Substitutions in an antibody Fv against a NUDIX domain protein

The starting design is an antibody Fv directed at a NUDIX domain-containing protein from Bacillales.

Target: MRDRAGVILVENNHVALIKRIRNDSVYYVFPGGGIDEGEDPKTAAKREAFEELGVTVNISECVSKVEFNGTQYFFLAEIFDGTFGTGQGEEYTGVNSDRGTYLPTWIDIENLSNLDVKPREVAIKVQSIFNNSTDYFFRE

Starting design: VH: EVQLVQSGAEVKKPGESLKISCKGSGYSFTIYFISWVRQMPGKGLEWMGFIYPSSSYTNYAPSFQGQVTISADKSISTAYLQWSSLKASDTAMYYCARIVLSDYGFYLDSWGQGTLVTVSS VL: DIQMTQSPSSLSASVGDRVTITCRASQSIYNYLAWYQQKPGKAPKLLIYAASTLQSGVPSRFSGSGSGTDFTLTISSLQPEDFATYYCQQMYSSRLTFGQGTKVEIK

The two are predicted to dock like this:
């Protein structure tokens, strides 16, 4: 069981996600990964953004925690440096492999409800924060 | 130390335009929301709206939608509140405040000193 | 939007008194409530968030309690600097709303 950290990057009414295409399945996840031993969640989120997206980010507050095989922390963030989509992590090895596609992409926040975004509760929260939704920011 | 410094008091006539400012320092300005709050003379606090400077996303309270414009200039860490045509009923104190958004919701942890706007003929 | 109703609108008290102010939400907001203090001519100041968590630097004589729809701010022993107007604010919705305020005056 391992804690994980991810980022919520919002620009021009779009949020940064990772599009996964695997066999006949298409779904989207927030950029992120496992928190290393002795690493705090914000540091992990920054490291994973660089590895997966090729960007250096400024990290704001944790706006969502999700309990799934440990705690997943999601932070509001902003790109400070680098070029989106130039990540050098292991996820980019074997492009065209049987592992499927692993594609950083910008998704219109209004469209999140029409896509398979994981975790769903984080996608709902992003919409409620950034889309004038009447959904309430609560729970847990 | 987080600081929000607002522009000085304004005396205006009905029909004039106005843009007041709120400069943030001591934190990463662009990734925290900034809220504007009105307080009419002798009255309570009214939330007007907020902006997320990183994306320029704005959200307005219903009674202020279309009445004011909230904006930000990331390059100088400054948020703005703007009227195209002031009314006498716009006479009030206007505060900016930083929103902390966490898994506990939205709260205002740092406030500017206020900008008094007086609109009279 | 979520309406916040404070009671009383004003009260008079003496230094050393225990003061209790209530705030009621029009629907459940769980523990997503903040309290602010405002002195005349000054900006509001955050006292409490998440119903009961004291902001750094706030004296321990201030406490918050409640959940759901009913919330209480308590000042255990009123000090001269505590004469002010107090506001609750729901933290639950991105469309923030304040209570109408409670003025605490010198008796």
């Amino acid at each position: 069981m391992r804690d994980r950290a991810g980022v919520i990057l919002v620009e021009n009414n779009h949020v940064a996600l990772i599009k996964r295409i695997r066999n006949d399945s298409v779904y989207y996840v927030f950029p992120g990964g496992g928190i290393d031993e002795g690493e705090d969640p914000k540091t992990a989120a920054k490291r994973e953004a660089f590895e997966e997206l090729g960007v250096t980010v400024n990290i704001s507050e944790c706006v969502s925690k999700v309990e799934f095989n440990g705690t997943q922390y999601f932070f509001l963030a902003e790109i400070f440096d680098g070029t989106f989509g130039t990540g050098q992590g292991e996820e980019y090895t074997g492009v065209n492999s049987d592992r499927g596609t692993y594609l950083p992409t910008w998704i219109d926040i209004e469209n999140l409800s029409n896509l398979d975004v994981k975790p769903r509760e984080v996608a709902i929260k992003v919409q409620s924060i950034f889309n004038n939704s009447t959904d309430y920011f609560f729970r847990e | 130390e987080v600081q929000l410094v607002q522009s000085g008091a304004e005396v205006k006539k009905p029909g004039e335009s106005l843009k007041i400012s709120c400069k943030g320092s001591g934190y990463s300005f662009t990734i925290y929301f900034i809220s504007w709050v009105r307080q009419m003379p002798g009255k309570g606090l009214e939330w007007m709206g907020f902006i997320y400077p990183s994306s320029s996303y704005t959200n307005y309270a219903p009674s202020f939608q279309g009445q004011v414009t909230i904006s930000a200039d990331k390059s100088i860490s400054t948020a703005y509140l703007q009227w195209s045509s002031l009314k006498a009923s716009d006479t009030a104190m206007y505060y900016c405040a930083r929103i902390v958004l966490s898994d506990y919701g939205f709260y205002l942890d740092s406030w500017g000193q206020g900008t008094l706007v007086t609109v009279s003929s | 939007d979520i309406q916040m109703t404070q009671s009383p609108s004003s009260l008079s008290a003496s230094v050393g008194d225990r003061v209790t102010i209530t705030c009621r939400a029009s629907q459940s907001i769980y523990n997503y409530l903040a309290w602010y203090q405002q002195k005349p001519g000054k900006a509001p100041k955050l006292l409490i968030y998440a119903a009961s968590t004291l902001q750094s630097g706030v004296p321990s004589r201030f406490s918050g309690s409640g959940s759901g729809t009913d919330f209480t701010l308590t000042i255990s022993s009123l000090q001269p600097e505590d004469f002010a107007t107090y506001y609750c604010q729901q933290m639950y919705s991105s469309r923030l709303t304040f209570g109408q305020g409670t003025k605490v005056e010198i008796k």

Nothing here is measured: all structures and effects on binding come from computation. Numbering is sequential along each chain. HC and LC mark the binder's heavy and light chains, and unmarked residues are the target's.

HC I31 lies against the strand residues N58, I59, S60 and E78. Nearby, HC T30 and HC S54 hydrogen-bond to E78, and HC Y32 to E61. HC F33, HC Y52, HC Y57 and HC L101 cover a hydrophobic patch formed by V63 and the helix residues I129 and F130. LC Y32 and LC Y92 reach the C-terminal tail around F138. This design is the first template, the running best from which each new design is made and against which it is compared.

1. HC T30M + HC F33M + HC F106I receives a predicted verdict of a large loss. No reliable pose emerges, so only the old contacts can guide us. Methionine lacks both the hydroxyl that HC T30 offers E78 and the ring that HC F33 lays on I129 and F130. Either could matter, while HC F106 only grazes I129.

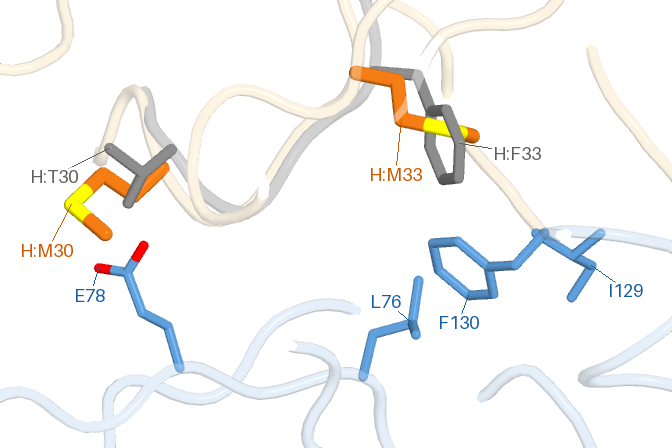
HC F33M and HC T30M overlaid on the template's pose near E78, I129 and F130, with old side chains gray, new ones orange and target residues blue. In every panel, a dashed line is a polar contact in that particular model; the text counts only contacts that most of the models share.

2. With HC T30K + HC F33I + HC Y52I + HC S102L applied, binding is presumably much reduced. The complex cannot be modelled with confidence. Two rings that cover F130 become smaller, branched side chains, which may leave it poorly packed, although the other substitutions could contribute.

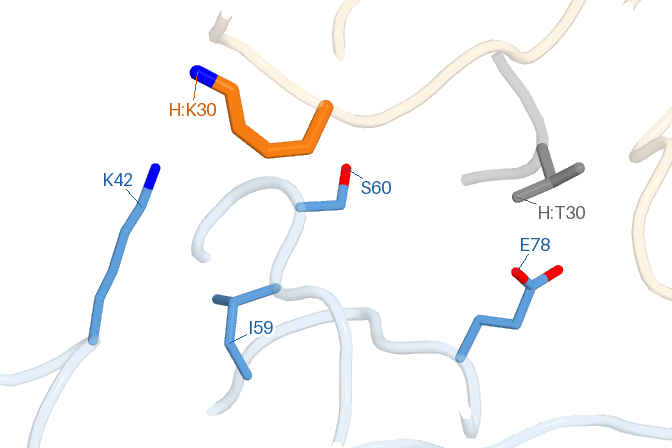
HC T30K overlaid on the template's pose near S60 and E78.

3. Consider HC Y32K + LC Y92M + LC S93Y, which tends to leave predicted binding alone. HC K32 replaces a hydrogen bond to E61 with a salt bridge, and LC M92 keeps F138 but releases F137. Some heavy-chain contacts with I59, C62 and I129 also lapse, perhaps offsetting the new charge pair. The template stays.

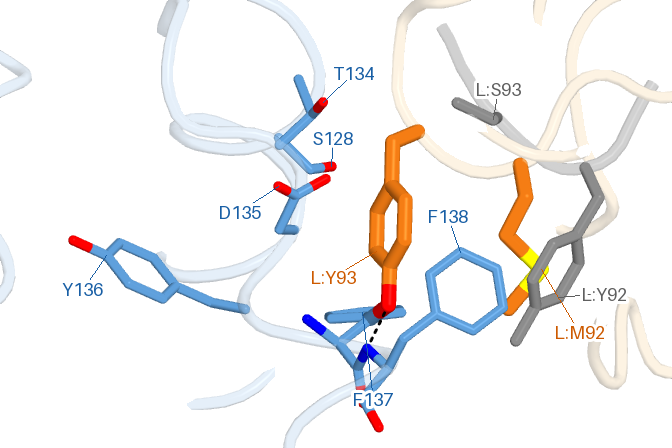
LC Y92M and LC S93Y beside Y136, F137 and F138.

4. For HC D103Y + HC F106W + LC N31D, the computed verdict is a large loss. No dependable pose remains. HC D103 pairs backbone to backbone with C62, and two bulkier residues in its loop, CDR-H3, might disturb that close approach. LC N31 has no steady contact to lose.

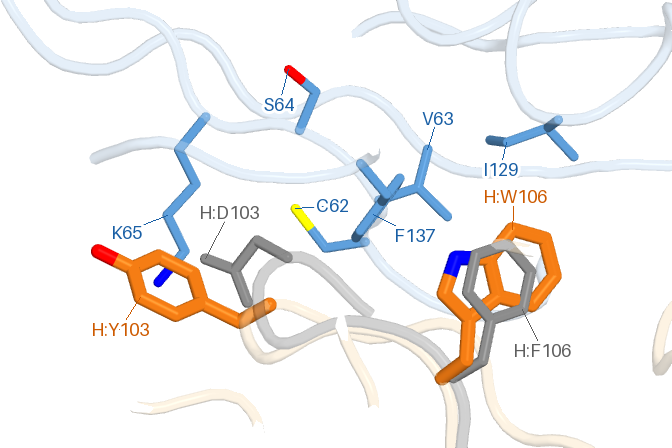
HC D103Y and HC F106W overlaid on the template's pose near C62, K65 and I129.

5. After HC I31E + HC Y52I + LC Y32E, binding is expected to fall sharply. The pose is unresolved. Glutamate at HC 31 would put a negative charge beside E78, while F130 loses the HC Y52 ring. The contacts of LC Y32 with F138 and R139 are also at stake, so the cause is uncertain.

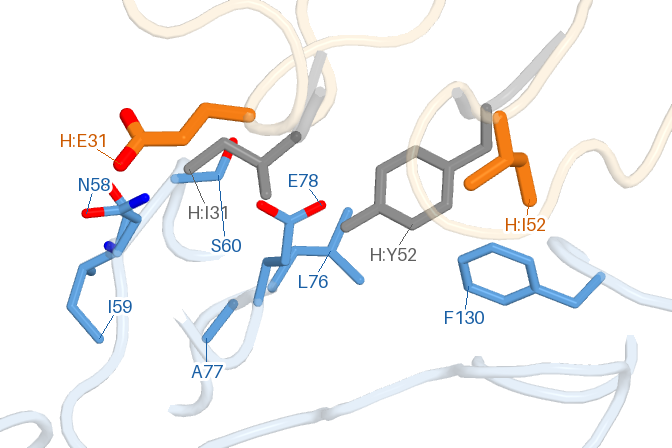
HC I31E and HC Y52I overlaid on the template's pose near S60, E78 and F130.

6. Consider HC S28T + HC Y57I + HC D103E, which improves predicted binding. HC E103 keeps the backbone bond to C62 and, being one methylene longer, reaches K65 to form a salt bridge. HC T28 now touches N58, and HC Y52 adds L76. These gains plausibly outweigh the hydrogen bonds to N131 and N132 surrendered by HC I57, which retains only F130. This design becomes the template.

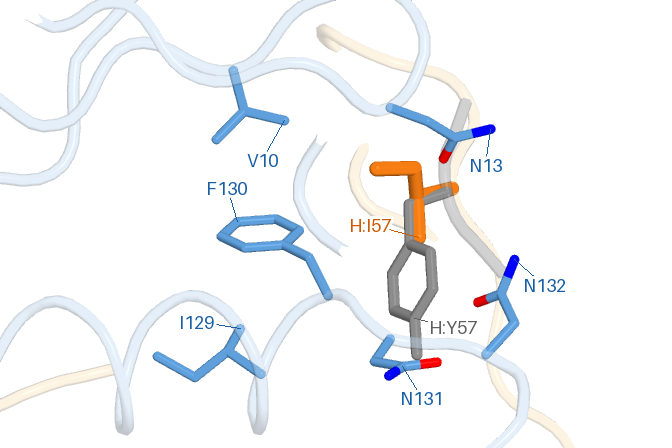
HC Y57I beside F130, N131 and N132.

7. The modelled verdict on HC I31Q + HC F106L + LC Q27F is a loss. HC Q31 gains a hydrogen bond to the I59 backbone but stops packing against N58 and E78. HC L106 lets go of I129, LC F27 leaves F137, and HC T28 loses N58. One new polar bond apparently cannot repay so much packing.

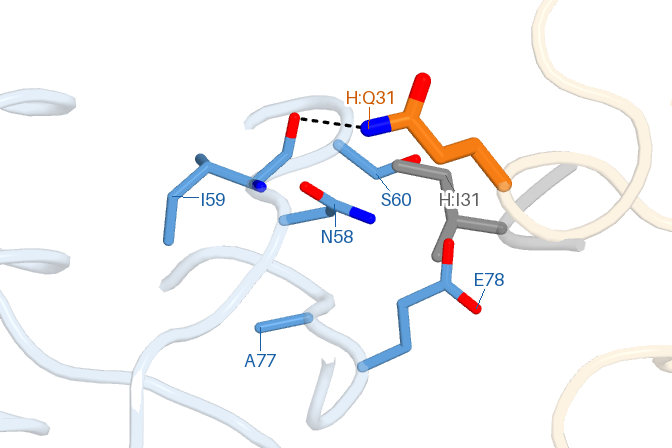
HC I31Q beside N58, I59, S60 and E78.

8. With HC T30S + HC L101I + LC M91Q applied, binding is presumably maintained. Serine preserves the hydroxyl bond to E78, which also gains a salt bridge from HC K74. HC I101 holds I129 but loses V63 and F138, and LC 91 remains marginal. The changes may cancel, and none is carried forward.

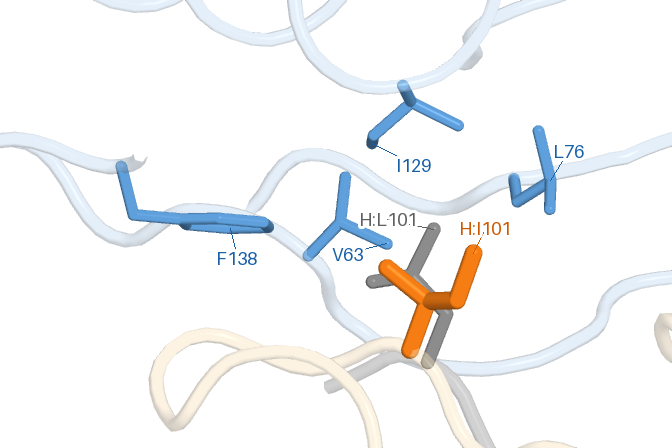
HC L101I beside V63, I129 and F138.

9. Consider HC I31L + HC Y52R + HC S54T, which greatly worsens predicted binding. No trustworthy pose is found. Arginine brings a charge to the hydrophobic L76 and F130, a likely liability. The two conservative substitutions also reshape side chains that fit against E78.

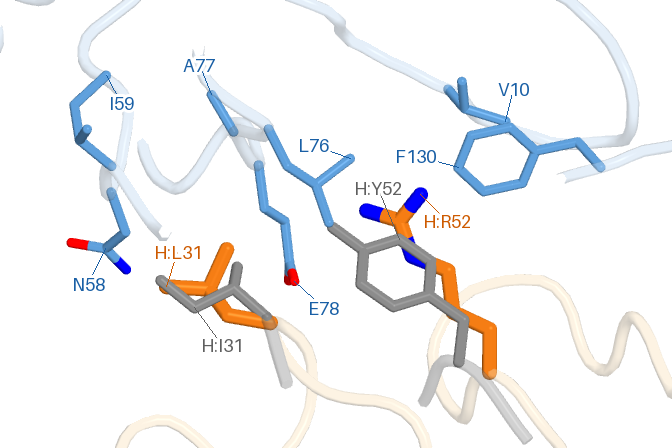
HC I31L and HC Y52R near L76, E78 and F130.

10. HC Y52K + HC S102G + LC S93G draws a computed verdict of a large loss. The binder again cannot be placed reliably. Lysine is a poor match for the nonpolar surface under HC Y52. The glycines may also loosen their loops, including the hold of LC S93 on Y136 and F137.

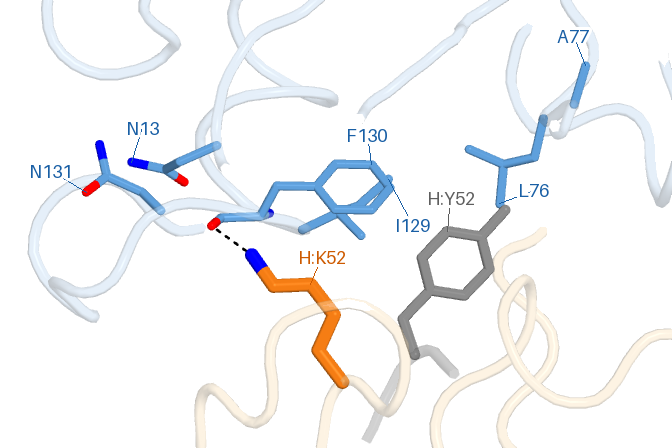
HC Y52K near L76 and F130.

11. With HC I57Y + HC Y107R + LC Y30K + LC Y32E applied, binding is presumably enhanced. The restored tyrosine packs against F130 and hydrogen-bonds to its backbone, while HC N59 bonds to N132. The three new charged residues make no steady contact. Packing on F138 recedes, suggesting that it is dispensable, and an unfavorable approach of LC D1 to D135 disappears. All four substitutions enter the template.

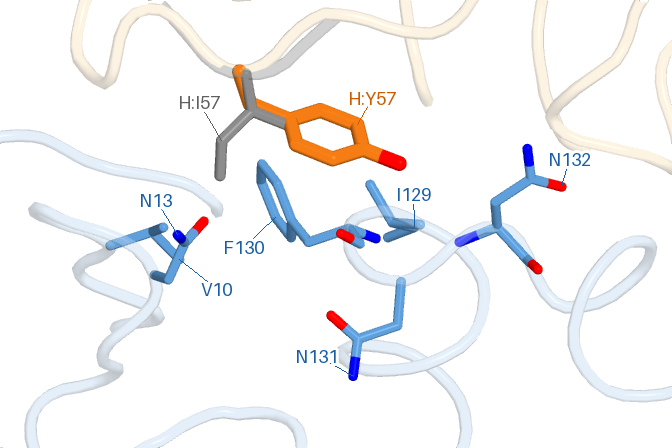
HC I57Y beside F130, N131 and N132.

12. Consider HC I99T + HC L101I + LC N31D, which tends to improve modelled binding. HC I101 covers V63 and I129 just as leucine does, and the other two positions have no steady contact. The backbone of HC S102 gains a hydrogen bond to K125, possibly through a shift in CDR-H3, but the contacts do not identify the substitution responsible. This is the new template.

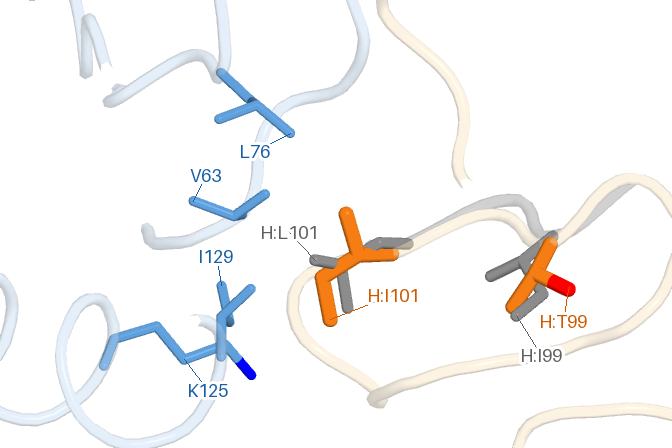
HC L101I and HC I99T near V63, K125 and I129.

13. For HC Y52W + HC V100D + HC I101L, the predicted verdict is a large loss. The pose becomes uncertain. Leucine has already served at HC 101, so suspicion falls on the others. Aspartate would face the like-charged E61, and tryptophan may be too large for the space by L76 and F130.

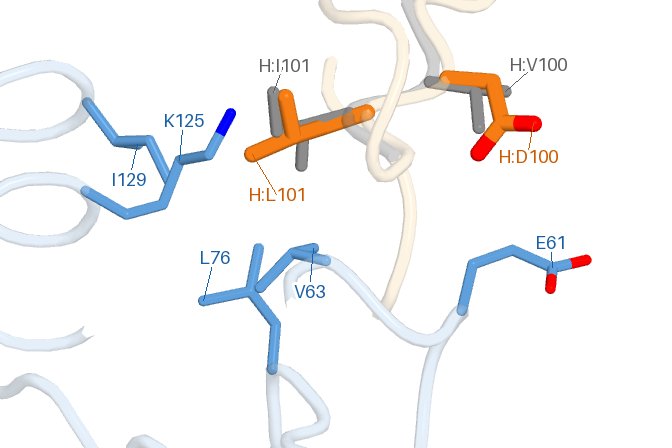
HC I101L and HC V100D near E61, V63 and I129.

14. With HC I31K + HC Y32N + HC I101F applied, binding is presumably much weaker. No convincing pose is obtained. Lysine may fit the strands less closely than isoleucine, asparagine may fall short of E61, and phenylalanine could crowd V63 and I129.

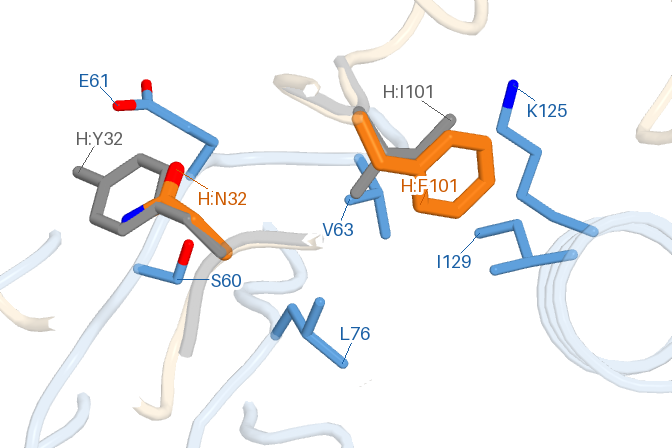
HC I101F and HC Y32N overlaid on the template's pose near E61, V63 and I129.

15. Consider HC T30K + LC S94Q + LC R95S, which worsens predicted binding. HC K30 forms a salt bridge with E78, and LC Q94 extends its backbone partners from S128 to I129 and N131. However, HC S54 loses E78 and HC Y32 loses its hydrogen bond to E61. The longer side chains seem to disturb an existing network.

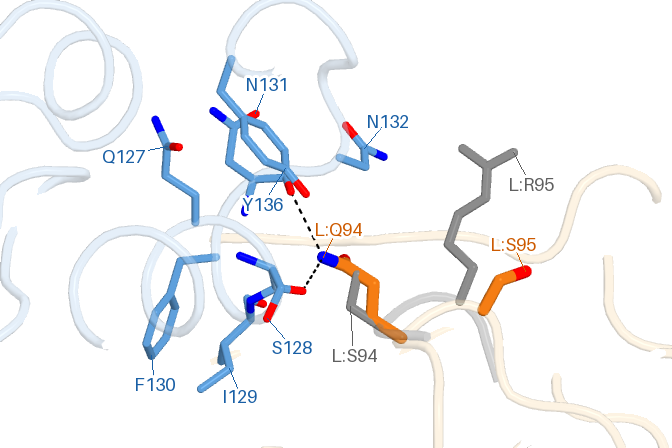
LC S94Q and LC R95S near S128, I129 and N131.

16. The computed verdict on HC Y52W + HC Y57M + HC I101Q is a large loss. No pose is secure. All three alter the cover of the hydrophobic patch: tryptophan adds bulk, methionine cannot donate the bond to the F130 backbone, and glutamine sets a polar group against V63 and I129.

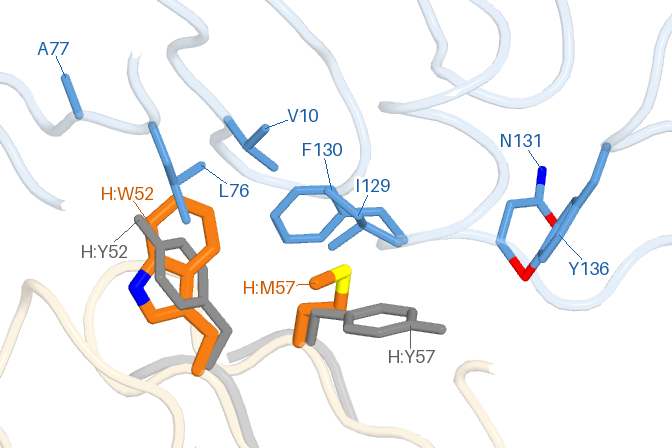
HC Y52W and HC Y57M overlaid on the template's pose near L76, F130 and N131.

Design 12 is the best overall, with a confidently modelled interface and predicted binding far better than at the start. It carries HC S28T + HC I99T + HC L101I + HC D103E + HC Y107R + LC Y30K + LC N31D + LC Y32E.

Final design: VH: EVQLVQSGAEVKKPGESLKISCKGSGYTFTIYFISWVRQMPGKGLEWMGFIYPSSSYTNYAPSFQGQVTISADKSISTAYLQWSSLKASDTAMYYCARTVISEYGFRLDSWGQGTLVTVSS VL: DIQMTQSPSSLSASVGDRVTITCRASQSIKDELAWYQQKPGKAPKLLIYAASTLQSGVPSRFSGSGSGTDFTLTISSLQPEDFATYYCQQMYSSRLTFGQGTKVEIK

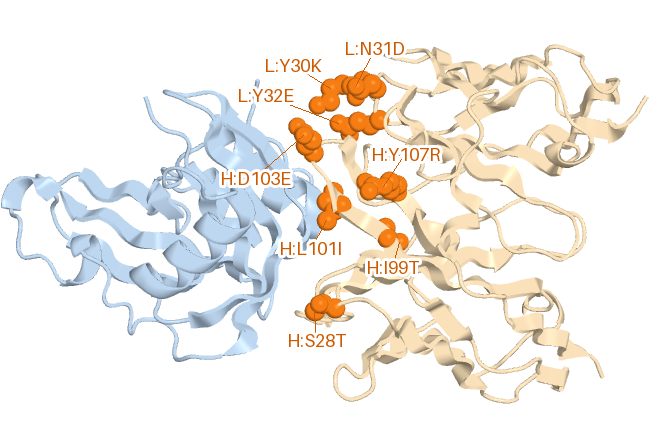
The final complex, with the target pale blue, the binder pale orange and side chains that differ from the start as orange spheres.

The predictions favor an interface carried by the heavy chain, although no substitution is tested alone. Over L76, I129 and F130, they favor the rings of HC F33, HC Y52 and HC Y57, with isoleucine or leucine at HC 101 against V63 and I129. Every design that replaces HC F33 or HC Y52 fares far worse in the models. Along the strands, they favor HC I31, small hydroxyl residues at HC 30 and HC 54 for E78, a hydrogen-bond donor at HC 32 for E61, and glutamate at HC 103 for K65. Light-chain packing on the tail appears expendable, and HC F106 is best retained. The predictions argue against acidic residues facing E61 or E78, charge or extra bulk on the hydrophobic patch, and new polar contacts that displace established ones.